The starting design was a 66-residue minibinder that laid its second and third helices against alanine acetyl transferase (YoaA protein) from Lacticaseibacillus. All structures here, and every gain, loss or lack of change in binding, were estimated by computation rather than measured.

Target sequence: MAKFEKYHPLLSVHYQLDWLTLYKLKDVARLRADRTQAALSGRERDQSVEDTARYVNHSMRLVMSDQALLYGIGDRQTKEFLGSICLWRFDSGMTSAQVRFEQLPETAPEVMQEIVPRVAGFAFFELGLKELYAVLPETAEAAVDLLAGFGFTSAPAHHTRTMPNGEKVPLLQLTLTRDQVADDPAFHF

Starting binder sequence: DDDDDDDDDAEVEKLLKKLRKKLKKGDGDSEEVVQLFREIMYLGKRPRFRKEFFNLFEEYLELKIQ

Structure prediction before any mutation:
């Protein structure tokens, strides 16, 4: 029986992580079409609202088949769409997963400051993962600094990513372990 | 003892009927429609409910494109 669907919503002090379909399709489409976020995540930009609708459908199917935990992030009071965060690429033993997060250009930095440790704590202490990692271009300074501030350690990922301007940029893998944060209340779930 | 799943099935059928009506009219606060999908997902354990869930979800997304 699929269990990932039962983890919607997740809550933090100020935000709600829930199905992408909760949010206006045009807002999700704006995130999906953002050049900077697509480049940081190594994905193509959506070209139309129809592309985004297919993505939202696909994301729900991935959650309901236990392949990914994918969330839209919203303000709990205003319901404003702020970005997305996803756990995916789970290994077969459910010991590690990749985290990917994206935000709208106007989203305040404190949003991910609250969301990242909430999701990491969920990954470690509810799902039982031992390791969480992100893969980012080394030029993604804000995202790299954010993760480093939580104790993620960086190493070369031994790949490059072709950025929208044609430039090839080395990738970093940033890794956090459950053991690193086991006694840190910021990560307790 | 009667199976709690039969009570859930009856509620799921009721929710599906309500959802179909909202989508047919083309009216729908996204929040209300998403809440119906959420309730159907949590209660609808049978494969036929999952199939209809995704059929209606595709219809919903087509309406939002327009």
């Amino acid at each position: 029986m699929a269990k990932f669907e039962k983890y919607h919503p997740l809550l933090s002090v100020h935000y709600q992580l829930d199905w992408l379909t909760l949010y206006k399709l045009k807002d999700v489409a704006r995130l999906r079409a953002d050049r900077t976020q697509a480049a940081l995540s190594g994905r193509e930009r959506d070209q139309s609202v129809e592309d985004t609708a297919r993505y939202v459908n696909h994301s729900m199917r991935l959650v309901m088949s236990d392949q990914a935990l994918l969330y839209g992030i919203g303000d709990r009071q205003t319901k404003e769409f702020l970005g997305s965060i996803c756990l995916w690429r789970f290994d077969s033993g459910m010991t590690s997963a990749q985290v990917r997060f994206e935000q709208l250009p106007e989203t305040a930095p404190e949003v991910m400051q609250e969301i990242v440790p909430r999701v990491a704590g969920f990954a470690f202490f509810e799902l039982g993962l031992k390791e969480l990692y992100a893969v980012l271009p080394e030029t993604a300074e804000a995202a790299v600094d954010l993760l480093a501030g939580f104790g993620f350690t960086s190493a070369p990922a031994h790949h490059t990513r072709t950025m929208p301007n044609g430039e090839k940029v080395p990738l970093l893998q940033l890794t956090l372990t459950r053991d690193q944060v086991a006694d840190d209340p910021a990560f307790h779930f | 003892d009667d199976d709690d799943d039969d009570d859930d099935d009856a509620e799921v059928e009721k929710l599906l009927k309500k959802l179909r009506k909202k989508l047919k009219k083309g009216d729908g606060d996204s929040e209300e429609v998403v809440q119906l999908f959420r309730e159907i997902m949590y209660l609808g354990k049978r494969p036929r409910f999952r199939k209809e869930f995704f059929n209606l979800f595709e219809e919903y997304l087509e309406l939002k494109i327009q």

On binder helix 2, Val34 and Met41 flanked the target segment from Trp19 to Leu22, and Arg38 paired with target Asp18. Helix 3 set Phe53, Phe54, Phe57, Leu61 and Ile65 along the target helix running from Val49 to Met64.

Design 1 introduced p.Val34Asn, replacing a valine that rested against target Thr21 and Leu22. Computed binding went down, and the starting design remained the parent, the best so far and the basis for further mutations. No reliable pose emerged. In these surroundings, a polar amide may not have made up for the lost hydrophobic contact.

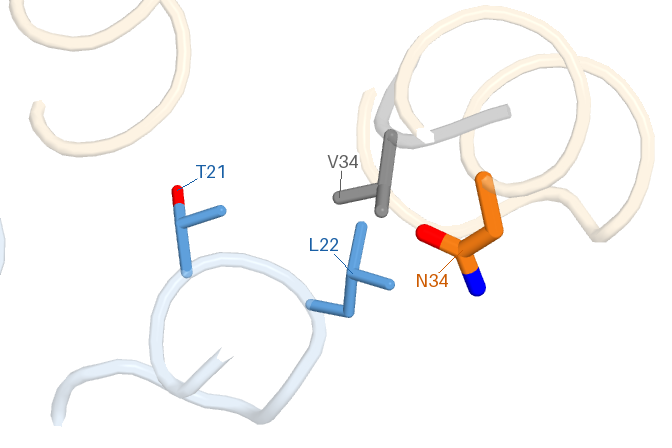
Binder p.Val34Asn beside target Thr21 and Leu22, with the old side chain gray, the new one orange and target residues blue. Each close-up shows one of several predicted models, with close polar atoms joined by dashes; the discussion ignores those that don't recur across predictions.

Design 2 tried p.Lys64Arg near the end of helix 3, where the lysine hydrogen-bonded to the backbone of target Thr21 and Tyr23 and leaned on Leu25. The calculation disfavored it. The binder could not be placed with confidence, so no contacts explained why a swap that kept the charge had a cost.

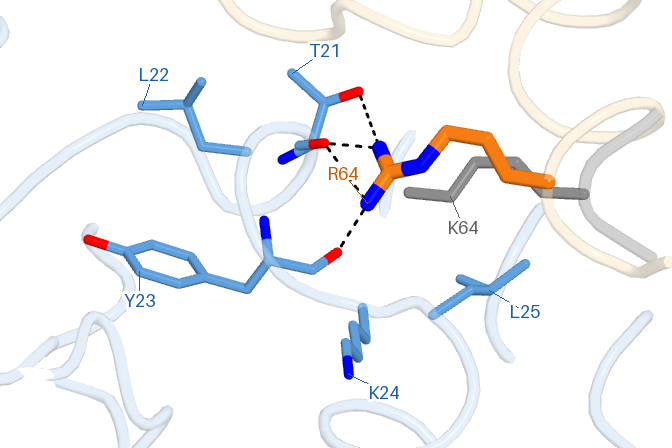
Binder p.Lys64Arg beside target residues Thr21 to Leu25.

Design 3 combined p.Met41Leu, p.Phe54Met and p.Lys64Arg. Binder Met41 had touched target Glu5, Trp19 and Met64, binder Phe54 had covered target Met60, Arg61 and Met64, and the lysine had held the target backbone. The modelled interaction got stronger, and this became the parent. The leucine kept target Trp19 and Met64, the methionine kept the phenylalanine's partners, and the arginine only grazed the target. Since arginine alone had been disfavored, a better fit at binder position 41 or 54 seemed likely, though neither was isolated.

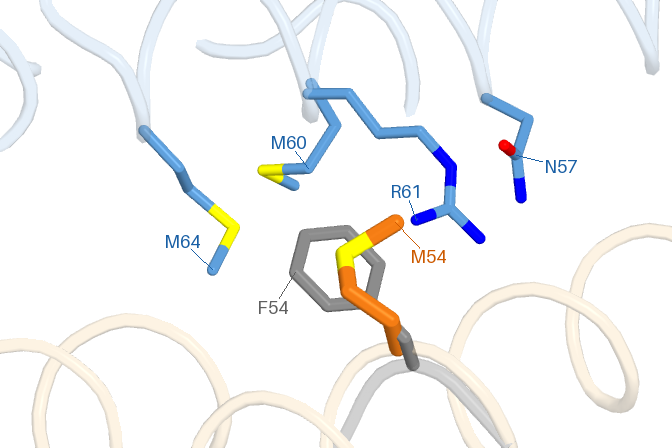
Binder p.Phe54Met with target Asn57, Met60, Arg61 and Met64.

Design 4 carried p.Val34Trp, p.Leu41Ile, p.Phe53Ile and p.Phe57Tyr. The valine had met target Thr21 and Leu22, and the leucine target Trp19 and Met64. Binder Phe53 had lain on target Met60 and Met64, and binder Phe57 among target Thr21, Val56, Asn57 and Met60. The set was predicted to weaken binding greatly. The tryptophan reached target Trp19 and the tyrosine hydrogen-bonded to target Thr21, but binder Ile53 scarcely reached target Met64 and binder Ile65 lost target Val49. Poorer packing along helix 3 may have outweighed the additions.

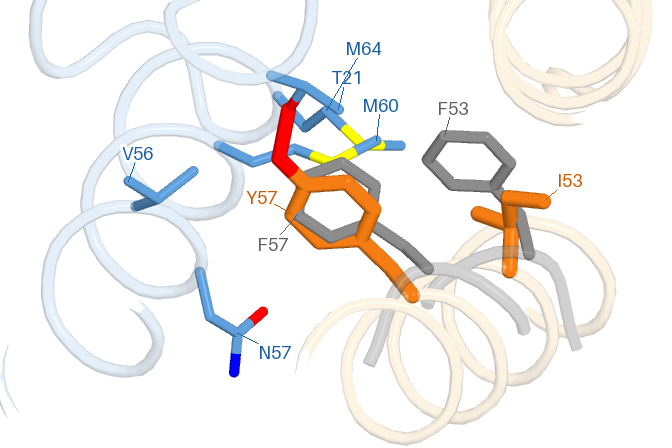
Binder p.Phe57Tyr and p.Phe53Ile with target Thr21, Val56, Asn57, Met60 and Met64.

Design 5 joined p.Val34Ile, p.Arg50Phe and p.Phe57Tyr. Binder Val34 and Phe57 had both contacted target Thr21, while the arginine had formed a salt bridge with target Glu5 and touched Met64, close to the like-charged target Lys3. Computed binding fell sharply. There was no dependable pose; losing the salt bridge or burying a hydroxyl could each have contributed.

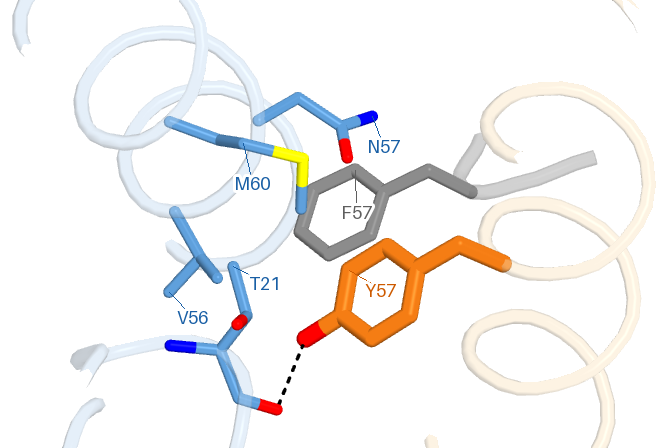
Binder p.Phe57Tyr among target Thr21, Val56, Asn57 and Met60.

Design 6 altered helix 2 with p.Val34Asn, p.Arg38Lys and p.Leu41Met. On the target, the valine had touched Thr21 and Leu22, the arginine Asp18, and the leucine Trp19 and Met64. The result was far inferior by the score. Its placement was uncertain, and the loss could not be assigned to any one mutation.

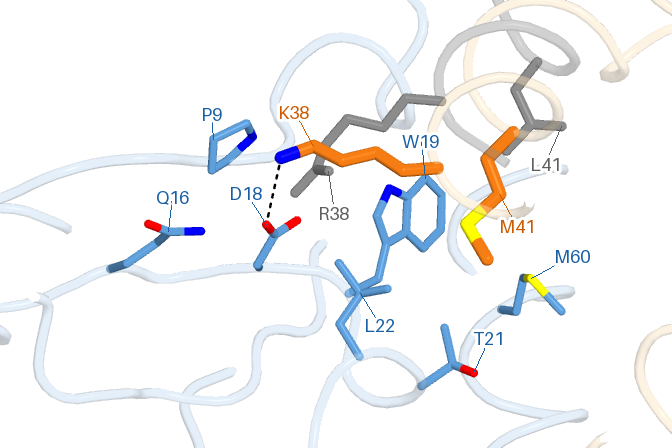
Binder p.Leu41Met and p.Arg38Lys near target Asp18, Trp19 and Met60.

Design 7 comprised p.Asp6Glu, p.Val34Asn and p.Arg64Lys. The aspartate in helix 1 had no lasting partner, the valine lay on target Thr21 and Leu22, and the arginine skimmed target Thr21 and Tyr23 to Leu25. The modelled interaction got much weaker. The lysine settled on target Leu25, but the asparagine hardly engaged and binder Leu61 lost target Val56, which suggested that both helices had loosened.

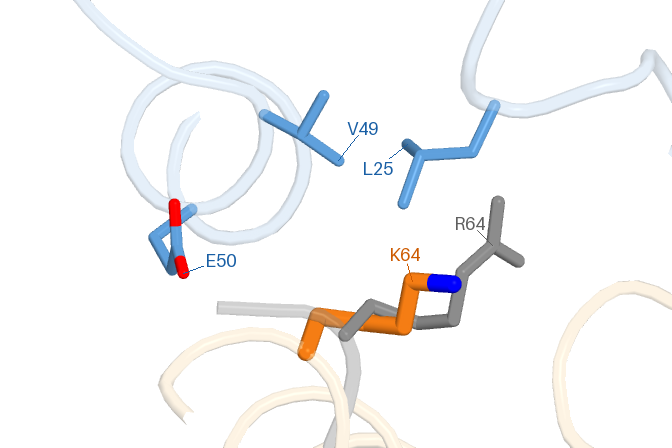
Binder p.Arg64Lys near target Leu25, Val49 and Glu50, with the old binder laid onto the new pose.

Design 8 brought together p.Glu31Phe, p.Phe53Leu and p.Glu58Ala. Binder Glu31 had brushed target Leu22 and Lys79, binder Glu58 had brushed target Asn57, and the phenylalanine had rested on target Met60 and Met64. The calculation strongly disfavored the combination and gave no trustworthy pose. Aromatic rings pack well against methionine, so losing that ring was a plausible cost, as was removing two glutamates from the rim.

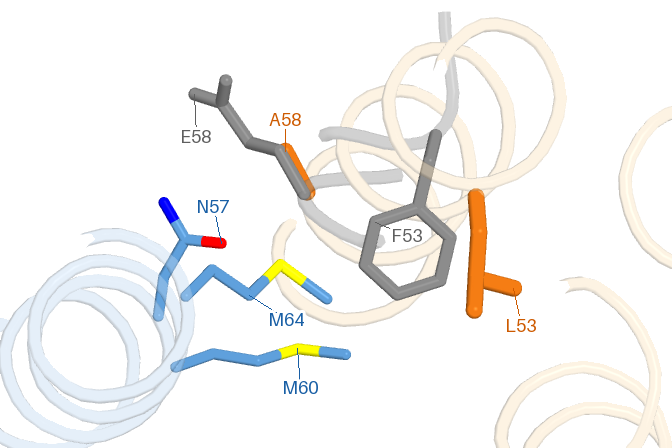
Binder p.Phe53Leu and p.Glu58Ala with target Asn57, Met60 and Met64.

Design 9 tested p.Leu41Lys, p.Phe53Ile and p.Arg64Tyr. The leucine and phenylalanine had together covered target Trp19, Met60 and Met64, while the arginine sat loosely by target Leu25. Computed binding dropped steeply, and the pose shifted. The new lysine paired with target Asp18, which binder Arg38 gave up. The tyrosine found target Leu25, Val49 and Ala53, but the isoleucine had no steady contact. Putting a charge into a hydrophobic patch while removing a ring may have unseated the binder.

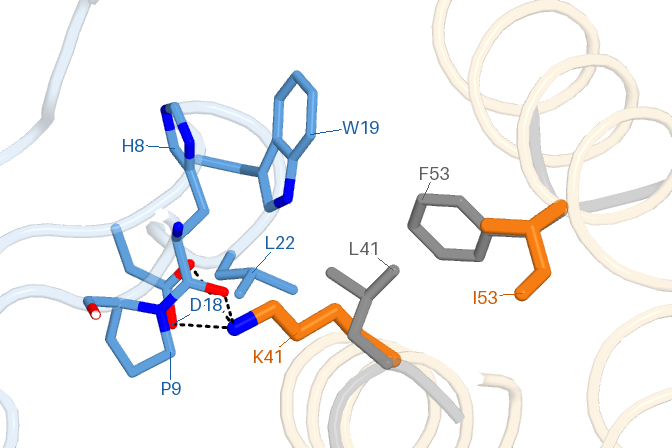
Binder p.Leu41Lys and p.Phe53Ile with target His8, Asp18, Trp19 and Leu22, the old binder laid onto the new pose.

Design 10 made the single mutation p.Arg38Lys, at the salt bridge to target Asp18. It was predicted to strengthen binding greatly and became the parent. The lysine preserved the bridge, hydrogen-bonded to the backbone of target His8, and lay against target His8 and Trp19. Nearby, binder Glu31 engaged target Leu22 and Lys79, and binder Val34 reached target Trp19. The slimmer lysine probably fitted where the broad guanidinium could not, letting helix 2 settle.

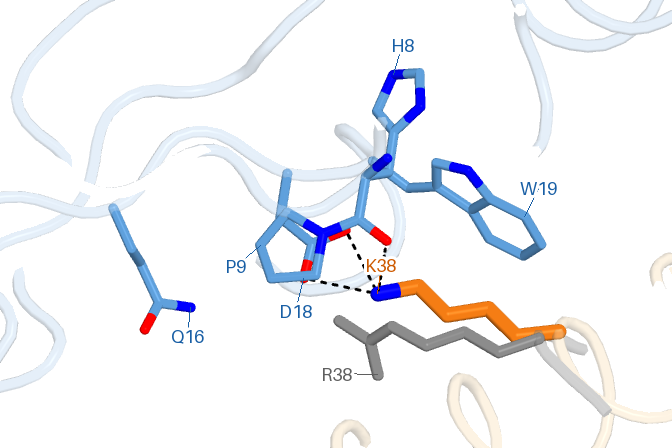
Binder p.Arg38Lys with target His8, Pro9, Gln16, Asp18 and Trp19.

Design 11 applied p.Phe37His, p.Phe57Tyr and p.Arg64Asn. Both phenylalanines had touched target Trp19, with binder Phe57 also spanning target Thr21, Val56, Asn57 and Met60. The arginine had hydrogen-bonded to the backbone of target Thr21 and Tyr23. The modelled interaction weakened markedly, leaving no credible pose. More polar rings may have suited the patch poorly, and asparagine may have been too short to reach the backbone.

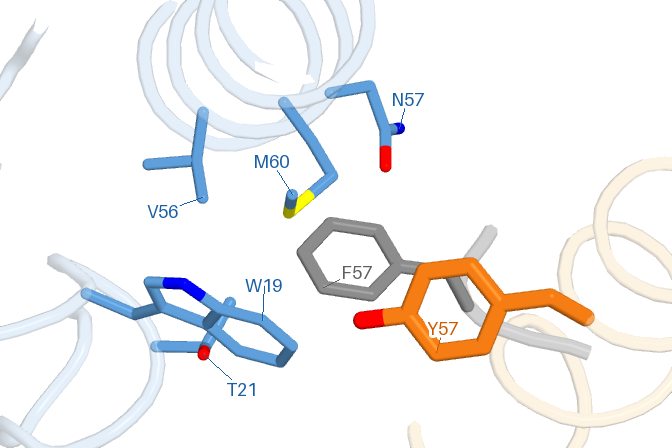
Binder p.Phe57Tyr with target Trp19, Thr21, Val56, Asn57 and Met60, the variant laid onto the earlier design's pose.

Design 12 grouped p.Val34Asn, p.Glu39Lys and p.Ile65Met. The valine had contacted target Trp19, Thr21 and Leu22, the isoleucine had contacted target Val49, Glu50 and Ala53, and the glutamate had no regular partner. By the score, it was far inferior to the parent. Without a reliable pose, the cause stayed unresolved.

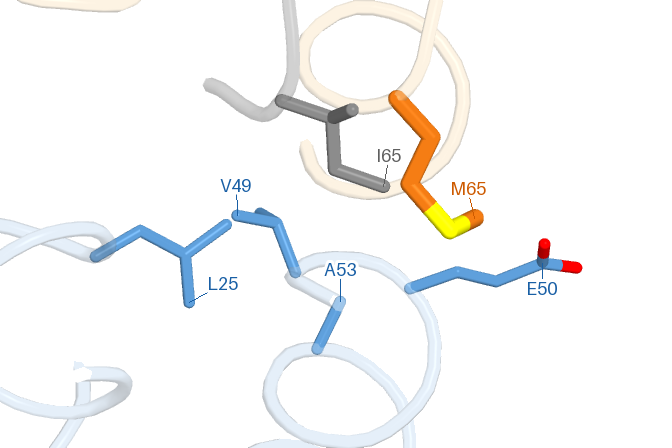
Binder p.Ile65Met with target Leu25, Val49, Glu50 and Ala53.

Design 13 returned to p.Val34Asn alone, now in a parent whose valine reached target Trp19 as well as Thr21 and Leu22. Computed binding went down a long way. The complex was poorly defined, but the amide presumably found no compensating hydrogen bonds in this setting.

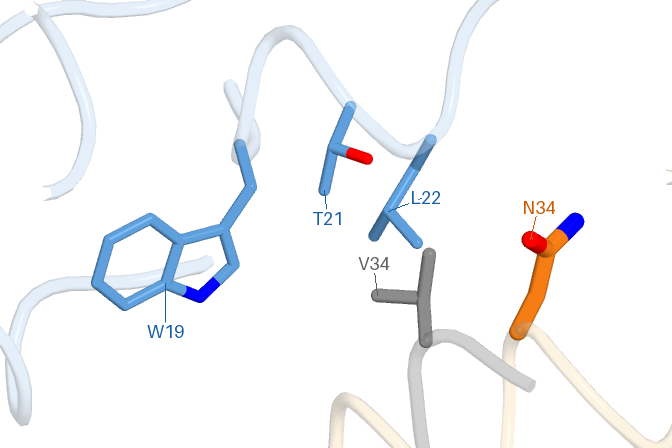
Binder p.Val34Asn with target Trp19, Thr21 and Leu22.

Design 14 placed p.Asp4Gln in the binder's acidic N-terminal loop, where the aspartate had no persistent target contact. Predicted binding was essentially unchanged, and the parent was kept. The glutamine found no partner either, consistent with a position outside the interface.

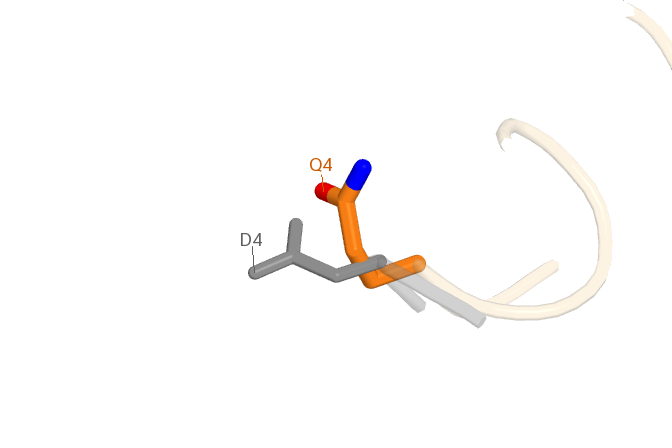
Binder p.Asp4Gln, with no target residue close enough to be drawn.

Design 15 combined p.Asp9Ser, p.Ser30Pro, p.Val34Asn and p.Gln35Gly. Binder Ser30 had hydrogen-bonded to the backbone of target Leu22, and the valine had touched target Trp19, Thr21 and Leu22; the aspartate and glutamine had no stable contacts. The calculation favored this design, and all four mutations were kept. The proline only skimmed the target, but the asparagine hydrogen-bonded to both the backbone and side chain of target Thr21. Binder Tyr60 gained target Thr21 and binder Arg64 gained target Leu25, while binder Glu58 lost a salt bridge to target Arg61. Proline or glycine may have reshaped helix 2 enough to aim the amide, though no design isolated either.

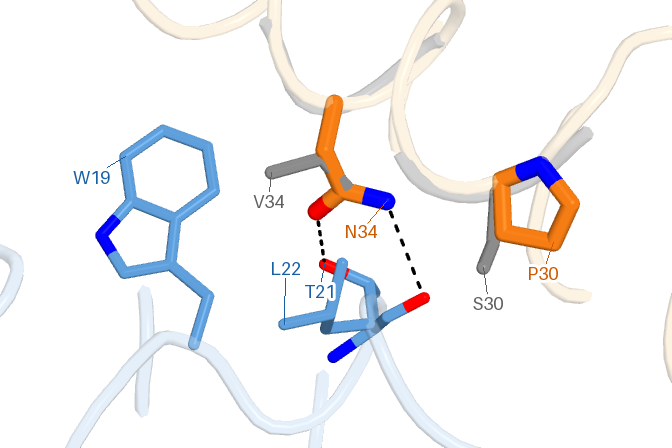
Binder p.Val34Asn and p.Ser30Pro with target Trp19, Thr21 and Leu22.

Design 15 was the best overall, with computed binding far above that of the start. It carried p.Asp9Ser, p.Ser30Pro, p.Val34Asn, p.Gln35Gly, p.Arg38Lys, p.Met41Leu, p.Phe54Met and p.Lys64Arg, and its interface was predicted with confidence.

Final binder sequence: DDDDDDDDSAEVEKLLKKLRKKLKKGDGDPEEVNGLFKEILYLGKRPRFRKEFMNLFEEYLELRIQ

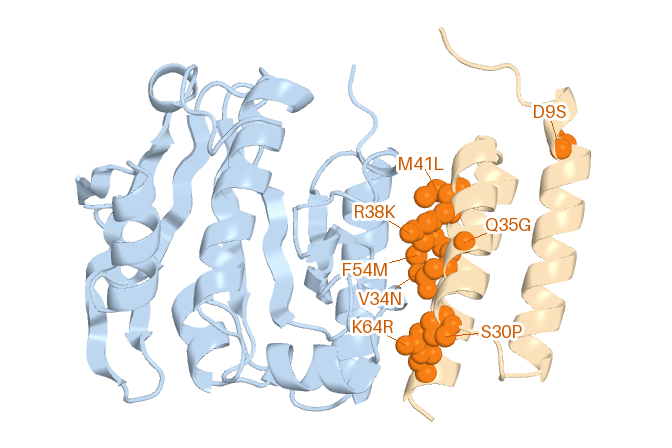
The whole final complex, target pale blue and binder pale orange, with side chains that differ from the start as orange spheres.

Against this target, the predictions favored a hydrophobic binder face of Phe37, Leu41, Phe53, Met54, Phe57, Leu61 and Ile65, covering target Trp19 and the helix from Val49 to Met64. The clearest single gain came from lysine at binder position 38, which met target Asp18, His8 and Trp19. At the edges of the final model, binder Lys45 and Arg50 paired with target Glu5, and binder Arg64 bonded to the backbone of target Thr21 and Tyr23, although that arginine was favored only in combination. Binder position 34 suited valine, and asparagine was favored only alongside the mutations at 9, 30 and 35, where it bonded to target Thr21.

The predictions argued against binders with an aliphatic residue at 53, tyrosine at 57 or a charge at 41, although each was tested only with other mutations. Extra contacts did not raise computed binding in designs that gave up packing along helix 3.